# Reading a minibinder interface on amino-acid N-acetyltransferase

The binder covers a patch of a Burkholderiaceae amino-acid N-acetyltransferase where an exposed helix lies beside the enzyme's N-terminal strand. It is a 73-residue minibinder, and it meets this surface with its first two helices. All structures and binding outcomes here are computed predictions, not measurements.

Target sequence: MKIRAAKDDDLVGIKSLLATCDLPTEDVTTVLIPRFLVAVDDGAATVGSVCLEHLGADALLRSLAVALHLRAAGLGTSLLLAIEREARAMNYGSLWLLTASASQFFANHGYSAVERTDVPDKVRETAQFVRLCPSTAVCMRKHFA

Starting binder: NPPKLTRDDRIELFFDLTEYALKANGGKISERNQDRLMAKVLEVMREARARGTGDMAALKAELAAFVDELLRE

Backbone model:
Amino acid sequence: MKIRAAKDDDLVGIKSLLATCDLPTEDVTTVLIPRFLVAVDDGAATVGSVCLEHLGADALLRSLAVALHLRAAGLGTSLLLAIEREARAMNYGSLWLLTASASQFFANHGYSAVERTDVPDKVRETAQFVRLCPSTAVCMRKHFA
Amino acid sequence: NPPKLTRDDRIELFFDLTEYALKANGGKISERNQDRLMAKVLEVMREARARGTGDMAALKAELAAFVDELLRE
Repeated sequence: MKIRAAKDDDLVGIKSLLATCDLPTEDVTTVLIPRFLVAVDDGAATVGSVCLEHLGADALLRSLAVALHLRAAGLGTSLLLAIEREARAMNYGSLWLLTASASQFFANHGYSAVERTDVPDKVRETAQFVRLCPSTAVCMRKHFA
Repeated sequence: NPPKLTRDDRIELFFDLTEYALKANGGKISERNQDRLMAKVLEVMREARARGTGDMAALKAELAAFVDELLRE
């Protein structure tokens, strides 16, 4: 199992993984690919992903996905920790995210729920917030000191 | 001439080290220990660059030994 920055050739594998996890793929293009980390198994299959969408001083954490047969192995935690280190290296102040089913997972990693009405305009204007994620998804934030 | 260590190498080293530590520690690692792991990765890479070495397997072995010591505490 190997993690690395995504390359353009990873586009199809990333979109396939996201689709099987019921995550949005409509805005995943080669423009967004440089913002991804991928986990690749020994057979070169994409088995994990995570992405940071730029929001100025903050970023939107999105597209965190793990192949279903690997979810018990802690790959999601490893991807989260890796992308958070990238976010710190890029000097982002906070990470924002939307999650329908994983709020406890993110809470265990220091994310806190934010009422949708209290979310900054830049986050509220993203395609993820406006139309791609369910209206019942919880918005969460982690602040980097 | 060993290859120059890159951003992808840092990502790989931190990921491998984190996976090793999580496996050794019941799937958990404190944020303080994550900071120590990253600091160690950067230190090891800096020293390897100064000595003109870039053997990833040797670097991973050094980092794993660091984790073993860290978790013994």

Each trial changes the binder and is compared with the incumbent, the best design so far. Residues of the enzyme are marked "target", and all others belong to the binder.

## The charged helix face and the neighbouring strand

In trial 1, I'd call p.Arg10Tyr + p.Asp35Ile a heavy loser for predicted binding. In the starting design, Arg10 on helix 1 forms a salt bridge with target Glu86, and Asp35 on helix 2 forms one with target Arg85. Neither replacement is charged, and the variant cannot be placed reliably on the target. Lost charge pairing is a plausible cause, though the two changes cannot be judged separately.

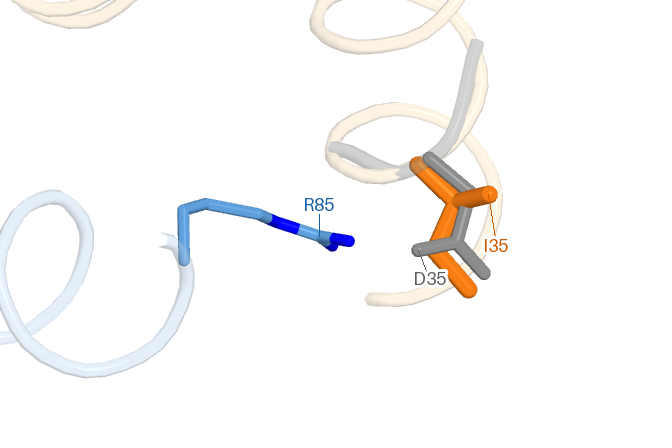
The p.Asp35Ile change near target Arg85, laid onto the earlier pose, with the old side chain gray, the new one orange and the target blue. Throughout, dashed lines are the polar contacts of just the one model drawn; the discussion ignores those that don't recur across predictions.

When trial 2 introduces p.Glu12Gln + p.Met38Glu into the incumbent, predicted binding improves greatly. On helix 1, Glu12 only grazes target Lys2 and Ile3, whereas Gln12 rests against both and hydrogen-bonds to the backbone of target Met1 and Ile3. An amide can donate as well as accept hydrogen bonds, which may suit an exposed backbone better than a carboxylate does. Asp8 also gains contact with target Arg4.

On helix 2, Glu38 keeps methionine's contact with target Arg85 and adds a salt bridge. Either site could supply the gain, and both changes go forward.

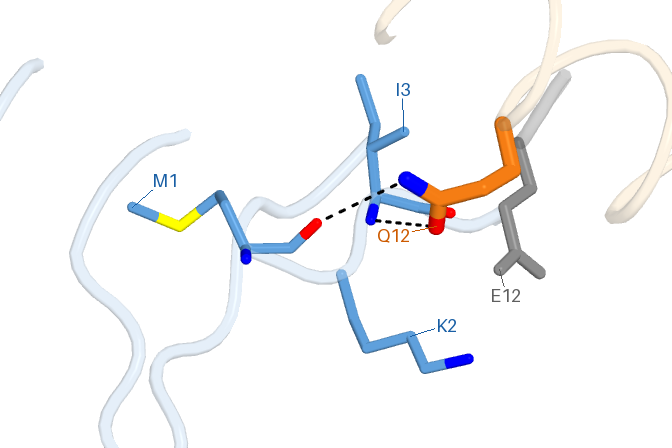
The p.Glu12Gln change beside target Met1, Lys2 and Ile3.

## Along binder helix 1

As a result of p.Asp16Val + p.Leu22Tyr in trial 3, much predicted affinity is lost. Asp16 brushes target Met1 and Leu22 lies against target Thr77, but neither replacement keeps a steady contact. Tyrosine's rigid ring may fit poorly where leucine sits. A larger side chain does not automatically cover more target.

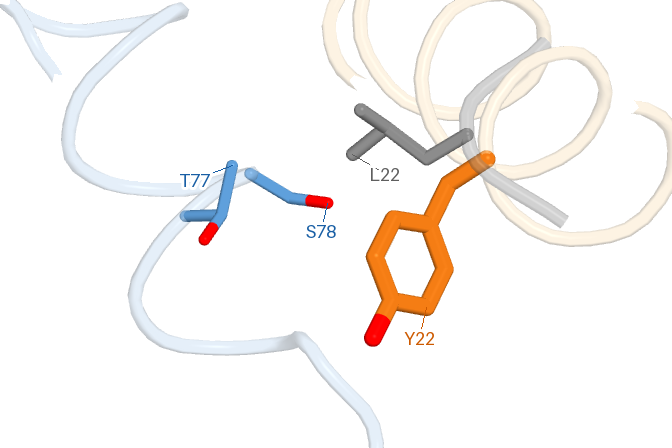
The p.Leu22Tyr change with target Thr77 and Ser78.

The note on trial 4, p.Gln12Asp + p.Phe15Trp, reads: probably a much worse binder, by prediction. Phe15 normally nestles among target Met1, Ile3, Leu75 and Ser78, between strand and helix. Tryptophan may be too bulky there, while aspartate is shorter than Gln12 and lacks its hydrogen-bond donor. No dependable bound arrangement emerges to check either idea against.

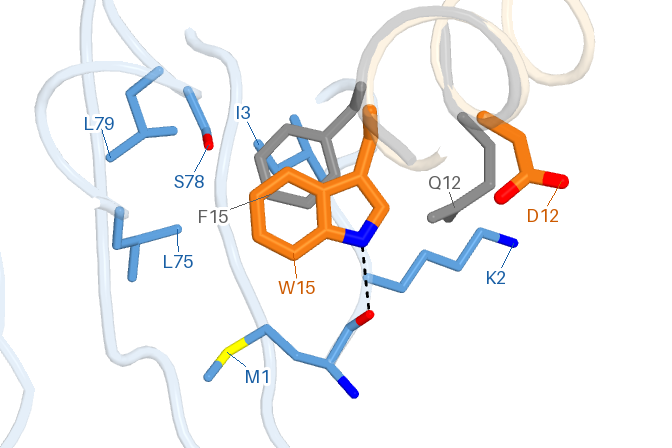
The p.Gln12Asp + p.Phe15Trp changes among target Met1, Lys2, Ile3, Leu75 and Ser78.

After p.Asp8Trp + p.Phe14Ile in trial 5, the binder is expected to hold far more loosely. In the incumbent, Asp8 contacts target Arg4 and hydrogen-bonds to the backbone of target Ala5, while Phe14 spreads across target Leu81, Ala82 and Arg85. The variant's placement is uncertain. Tryptophan cannot accept aspartate's hydrogen bond, and isoleucine probably covers less of the helix than a flat ring does.

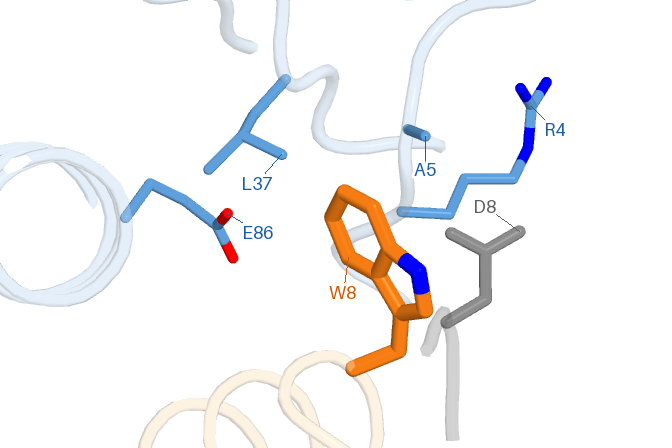
The p.Asp8Trp change near target Arg4, Ala5, Leu37 and Glu86.

I'd call trial 6, p.Gln12Glu + p.Glu19His, about neutral for predicted binding. Glu12 still touches target Lys2 but loses the backbone hydrogen bonds, and the contacts of Asp8 with target Arg4 and Phe15 with target Met1 disappear.

Meanwhile, His19 adds a hydrogen bond to target Ser78, which Glu19 simply leans on. Phe15 reaches target Leu79, and Leu22 reaches target Ser78. Gains along the helix may offset losses along the strand, and the incumbent stays.

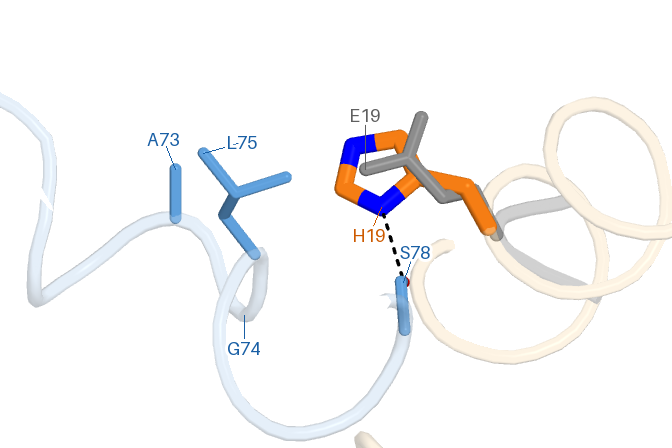
The p.Glu19His change beside target Ala73, Gly74, Leu75 and Ser78.

When p.Arg7Asp + p.Asp8Lys enters the incumbent in trial 7, modelled binding declines steeply. Both changes reverse a charge. Arg7 pairs with target Glu86, so aspartate would set acid against acid, and Lys8 would bring a positive charge toward target Arg4. Repulsion is a reasonable inference, although the model settles on no convincing complex.

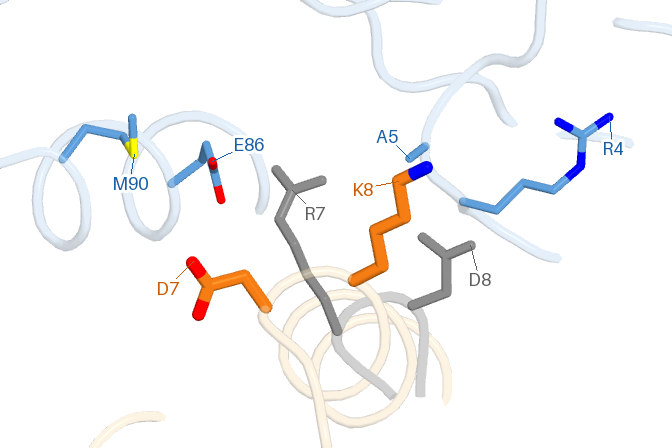
The p.Arg7Asp + p.Asp8Lys changes with target Arg4, Ala5, Glu86 and Met90.

## Where both binder helices meet the target helix

As a result of p.Leu22Lys + p.Gln34Met in trial 8, computed affinity drops sharply. Lys22 trades leucine's packing against target Thr77 for hydrogen bonds to target Ser78 and the backbone of target Gly74. On helix 2, Met34 contacts target Leu81, as Gln34 does. Hydrogen bonds at a surface compete with water, so the new ones may not repay the lost nonpolar contact.

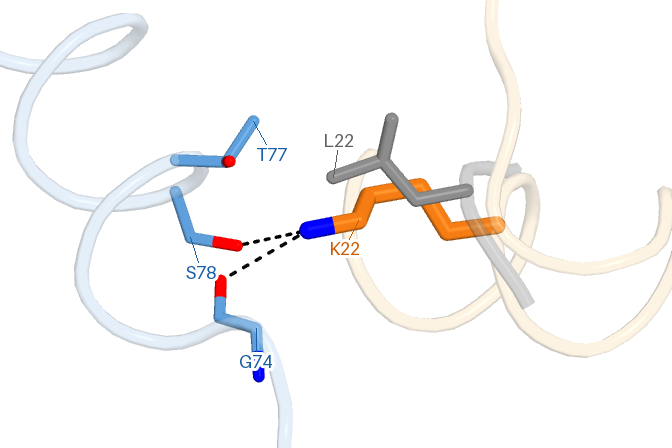
The p.Leu22Lys change near target Gly74, Thr77 and Ser78.

For trial 9, p.Leu22Phe + p.Glu31Val, the prediction reads: probably a far worse binder. Phe22 keeps target Thr77 and adds target Ser78, but Val31 on helix 2 gives up the salt bridges from Glu31 to target Arg88 and Lys142. Relieving the close approach of Glu31 to the like-charged target Glu84 apparently does not compensate.

Other contacts shift too. Thr18 moves from target Leu81 to target Ser78, which Glu19 leaves. Asp35 loses its bridge to target Arg85, Arg10 comes close to that same positive residue, and Glu38 gains a bridge to target Arg88. The cost may therefore be spread across the interface.

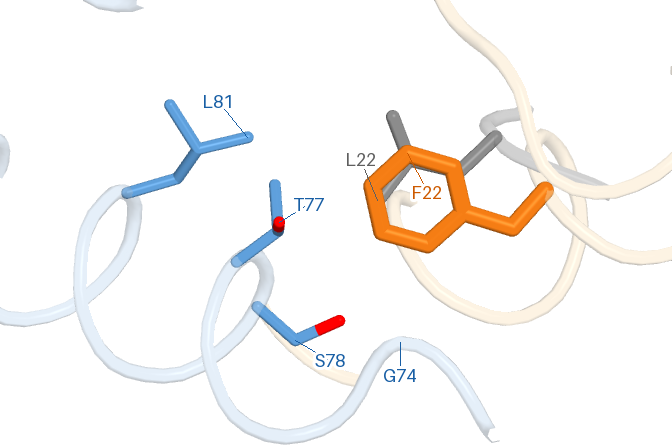
The p.Leu22Phe change with target Gly74, Thr77, Ser78 and Leu81.

After p.Ile11Met + p.Glu38Lys in trial 10, the design is predicted to bind much more loosely. Ile11 on helix 1 sits against target Ile3 and Glu86, where flexible methionine may not reproduce its compact, branched shape. Lys38 would face target Arg85 with a like charge in place of a salt bridge. Either could explain why the variant has no trustworthy placement.

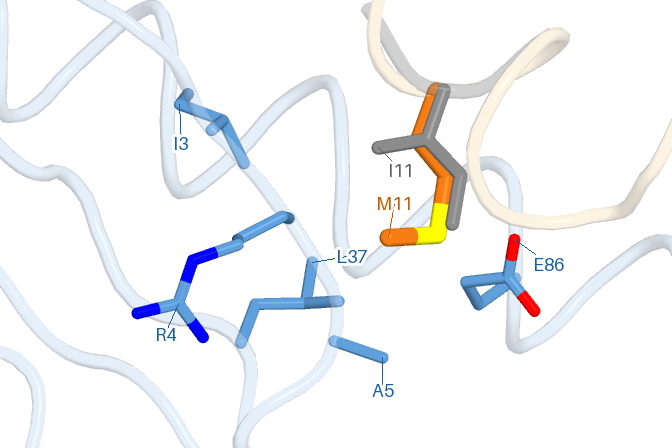
The p.Ile11Met change among target Ile3, Arg4, Ala5, Leu37 and Glu86.

## The strand edge and the adjoining helix surface

In trial 11, I'd call p.Arg7Gly + p.Asp8Trp + p.Phe14Tyr a loser by a wide margin for modelled binding. Glycine removes the charge that pairs with target Glu86 and tends to destabilize helices. Trp8 removes the acceptor for the backbone of target Ala5, and Tyr14 adds a hydroxyl to a packed ring. With the bound geometry unresolved, the blame cannot be divided.

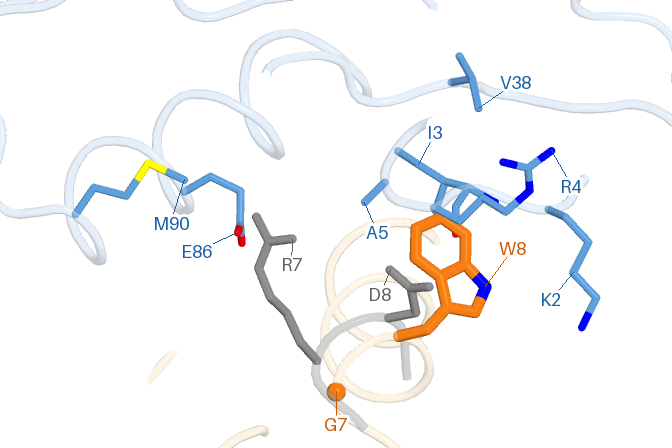
The p.Arg7Gly + p.Asp8Trp changes laid onto the earlier pose, near target Arg4, Ala5, Glu86 and Met90.

When trial 12 brings in p.Gln12Glu + p.Phe14Tyr, predicted binding falls a long way. Tyr14 covers target Leu81, Ala82 and Arg85 as phenylalanine does, so its contacts reveal no fault. Glu12 loses the backbone hydrogen bonds and only skims target Lys2 and Ile3, while Asp8 parts from target Arg4 and Phe15 from target Met1. This resembles the strand loosening of trial 6, here without His19 as a possible counterweight.

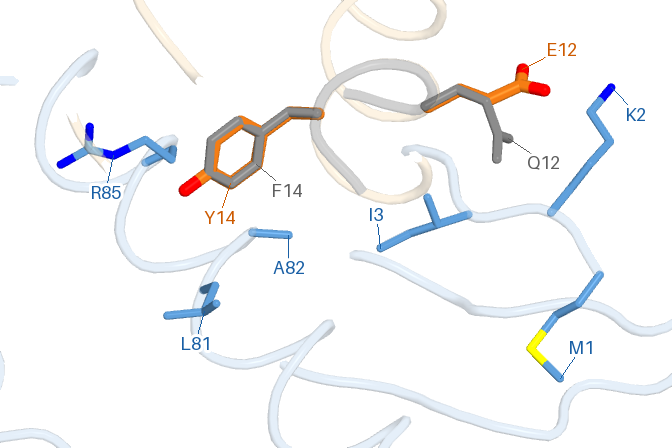
The p.Gln12Glu + p.Phe14Tyr changes with target Met1, Lys2, Ile3, Leu81, Ala82 and Arg85.

As a result of p.Lys4Pro + p.Gln12Glu + p.Ile29Met in trial 13, a great deal of expected affinity is lost. Loop position 4 has no stable target contact before or after, and loop position 29 loses only a faint touch on target Leu81. Glu12 comes with the same strand losses as in trial 12. That repetition points toward position 12, though altered loop shape could also matter.

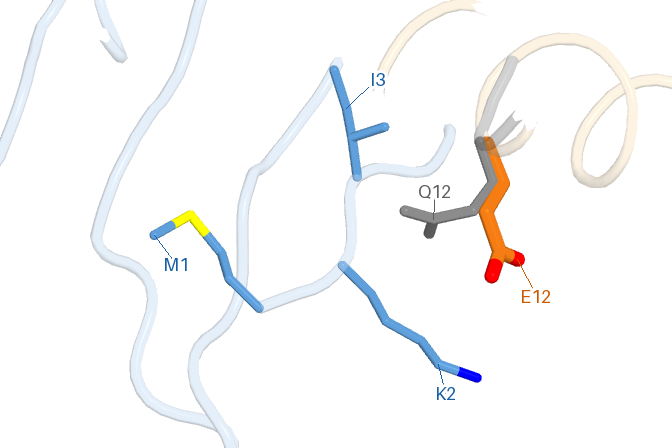
The p.Gln12Glu change beside target Met1, Lys2 and Ile3.

## Around target Leu81, Arg85 and Glu86

Trial 14, p.Thr18Ser + p.Glu38Met + p.Arg46Ala, gets the note: probably a better binder, as modelled. Ser18 on helix 1 keeps only a trace of threonine's contact with target Leu81, and Glu19 leaves target Ser78. Met38 lies against target Arg85 without the salt bridge, while position 46 on helix 2 has no lasting target contact in either form.

The contacts do not explain the gain. The result does suggest that the Glu38 bridge is dispensable in this setting. All three changes pass into the new incumbent.

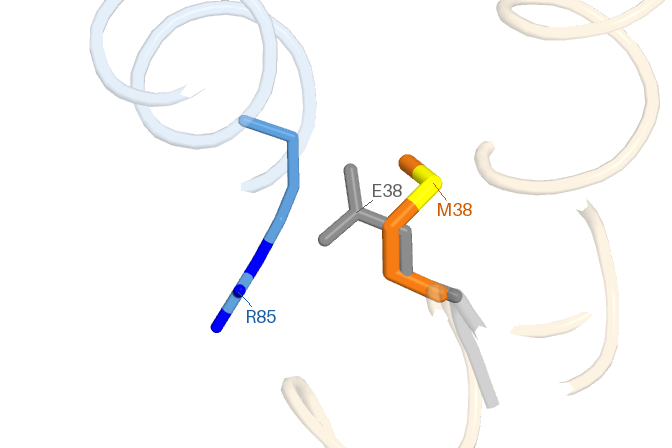
The p.Glu38Met change against target Arg85.

After p.Arg7Phe + p.Gln12Asp in trial 15, binding is predicted to be far looser. Phenylalanine cannot form the bridge to target Glu86, and aspartate is unlikely to reproduce glutamine's hydrogen bonds to target Met1 and Ile3. Weakening the hold on helix and strand together may be why no credible docking appears.

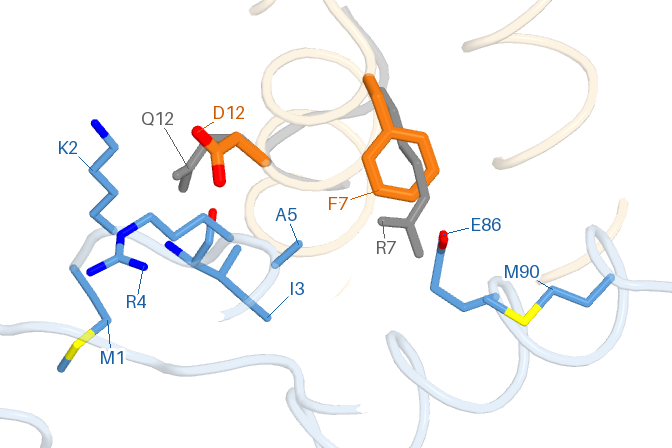
The p.Arg7Phe + p.Gln12Asp changes laid onto the earlier pose, near target Met1, Lys2, Ile3 and Glu86.

I'd call trial 16, p.Pro3Ala + p.Ile29Phe, a winner for predicted binding. Both positions lie in loops. Neither Pro3 nor Ala3 engages the target steadily, and Phe29 merely brushes target Leu81, as Ile29 does. The contacts offer no explanation, though an effect on the binder's own fold is possible. Both changes are kept.

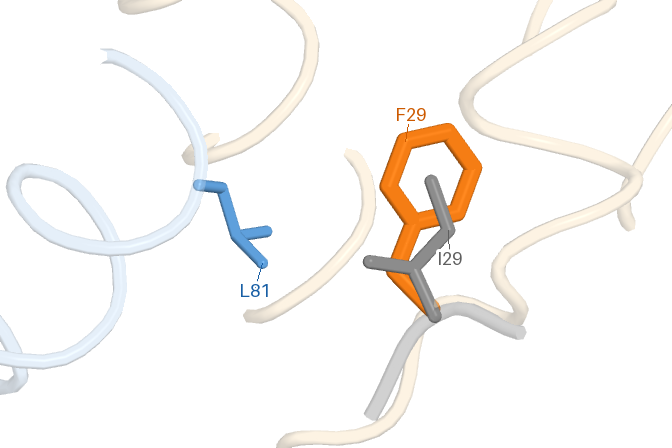
The p.Ile29Phe change near target Leu81.

## The seam between target strand and helix

When p.Arg7Lys + p.Phe15Tyr is introduced in trial 17, computed binding declines severely. Lysine keeps the charge but lacks the reach and broad guanidinium group that Arg7 presents to target Glu86. Tyrosine would bring a hydroxyl near the nonpolar target Ile3 and Leu75, where shedding its water could be costly. Both changes look conservative, yet together they leave the binder without a well-defined position.

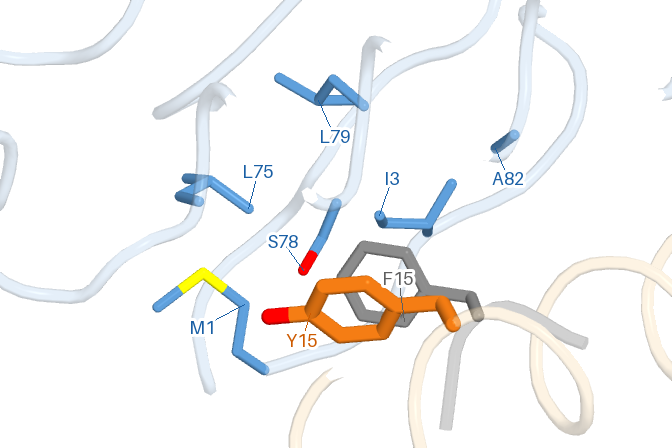
The p.Phe15Tyr change among target Met1, Ile3, Leu75, Ser78, Leu79 and Ala82.

As a result of p.Gln12Met + p.Phe14Tyr + p.Phe29Asp in trial 18, predicted affinity is greatly reduced. Methionine roughly matches glutamine's size but has no amide for the target backbone. Tyr14 and Asp29 both add polarity where the incumbent offers nonpolar rings to target Leu81. The complex is too uncertain to show which mismatch, if any, dominates.

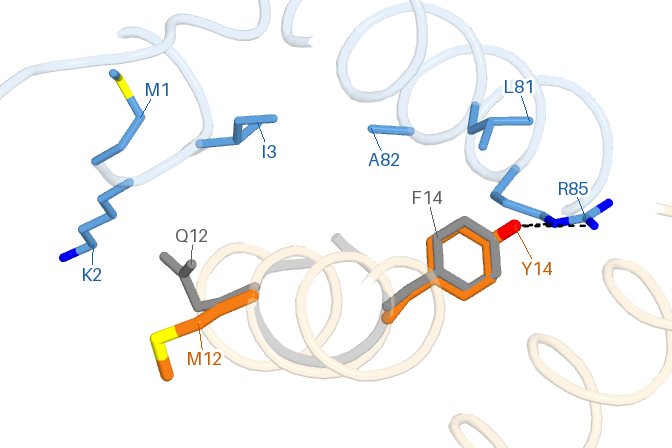
The p.Gln12Met + p.Phe14Tyr changes with target Met1, Lys2, Ile3, Leu81, Ala82 and Arg85.

On trial 19, p.Arg7His + p.Asp8Met + p.Asp35Trp, the computed verdict is: probably a much worse binder. The incumbent uses these positions for salt bridges to target Glu86 and Arg85 and a hydrogen bond to the backbone of target Ala5. Histidine is short and mostly neutral, and neither methionine nor tryptophan can stand in for a carboxylate. Those losses plausibly account for the lack of a reliable binding mode.

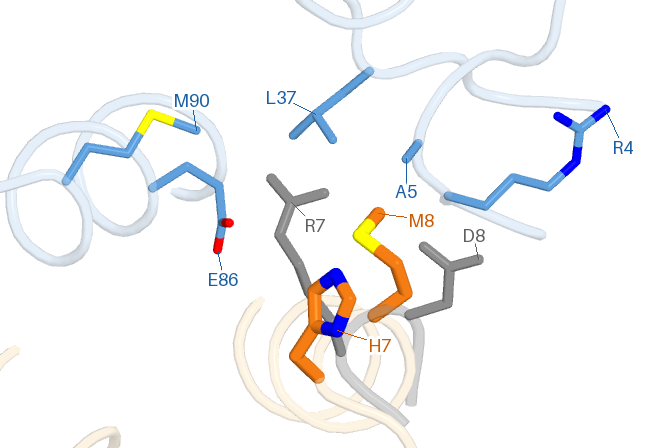
The p.Arg7His + p.Asp8Met changes laid onto the earlier pose, near target Arg4, Ala5, Leu37, Glu86 and Met90.

## The whole interface

The best design overall comes from trial 16 and is predicted to bind far better than the start. It carries p.Pro3Ala + p.Glu12Gln + p.Thr18Ser + p.Ile29Phe + p.Arg46Ala, with position 38 back at methionine, and its interface is modelled with confidence.

Final binder: NPAKLTRDDRIQLFFDLSEYALKANGGKFSERNQDRLMAKVLEVMAEARARGTGDMAALKAELAAFVDELLRE

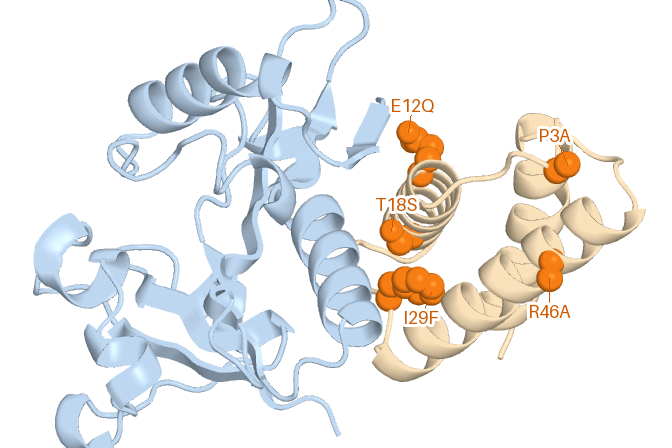
The whole final complex, with the target pale blue, the binder pale orange and the side chains that differ from the start as orange spheres.

Because every trial combines changes, the preference at any one position is an inference. The predictions favor a nonpolar centre on helix 1: branched Ile11 against target Ile3 and Leu37, Phe14 across target Leu81, Ala82 and Arg85, and Phe15 between strand and helix. Leu22 extends that surface to target Thr77. Along the target strand, they favor side chains that hydrogen-bond to the backbone, namely the amide of Gln12 and the carboxylate of Asp8.

Around this centre they favor complementary charges: Arg7 and Arg10 for target Glu86, Asp35 for target Arg85, and Glu31 for target Arg88 and Lys142. Gln34 and Met38 complete the packing on target Leu81 and Arg85, and position 38 need not be charged. The predictions argue against removing or reversing the charges of those paired residues, replacing Leu22 with a ring or lysine, and resizing or adding a hydroxyl to either central phenylalanine.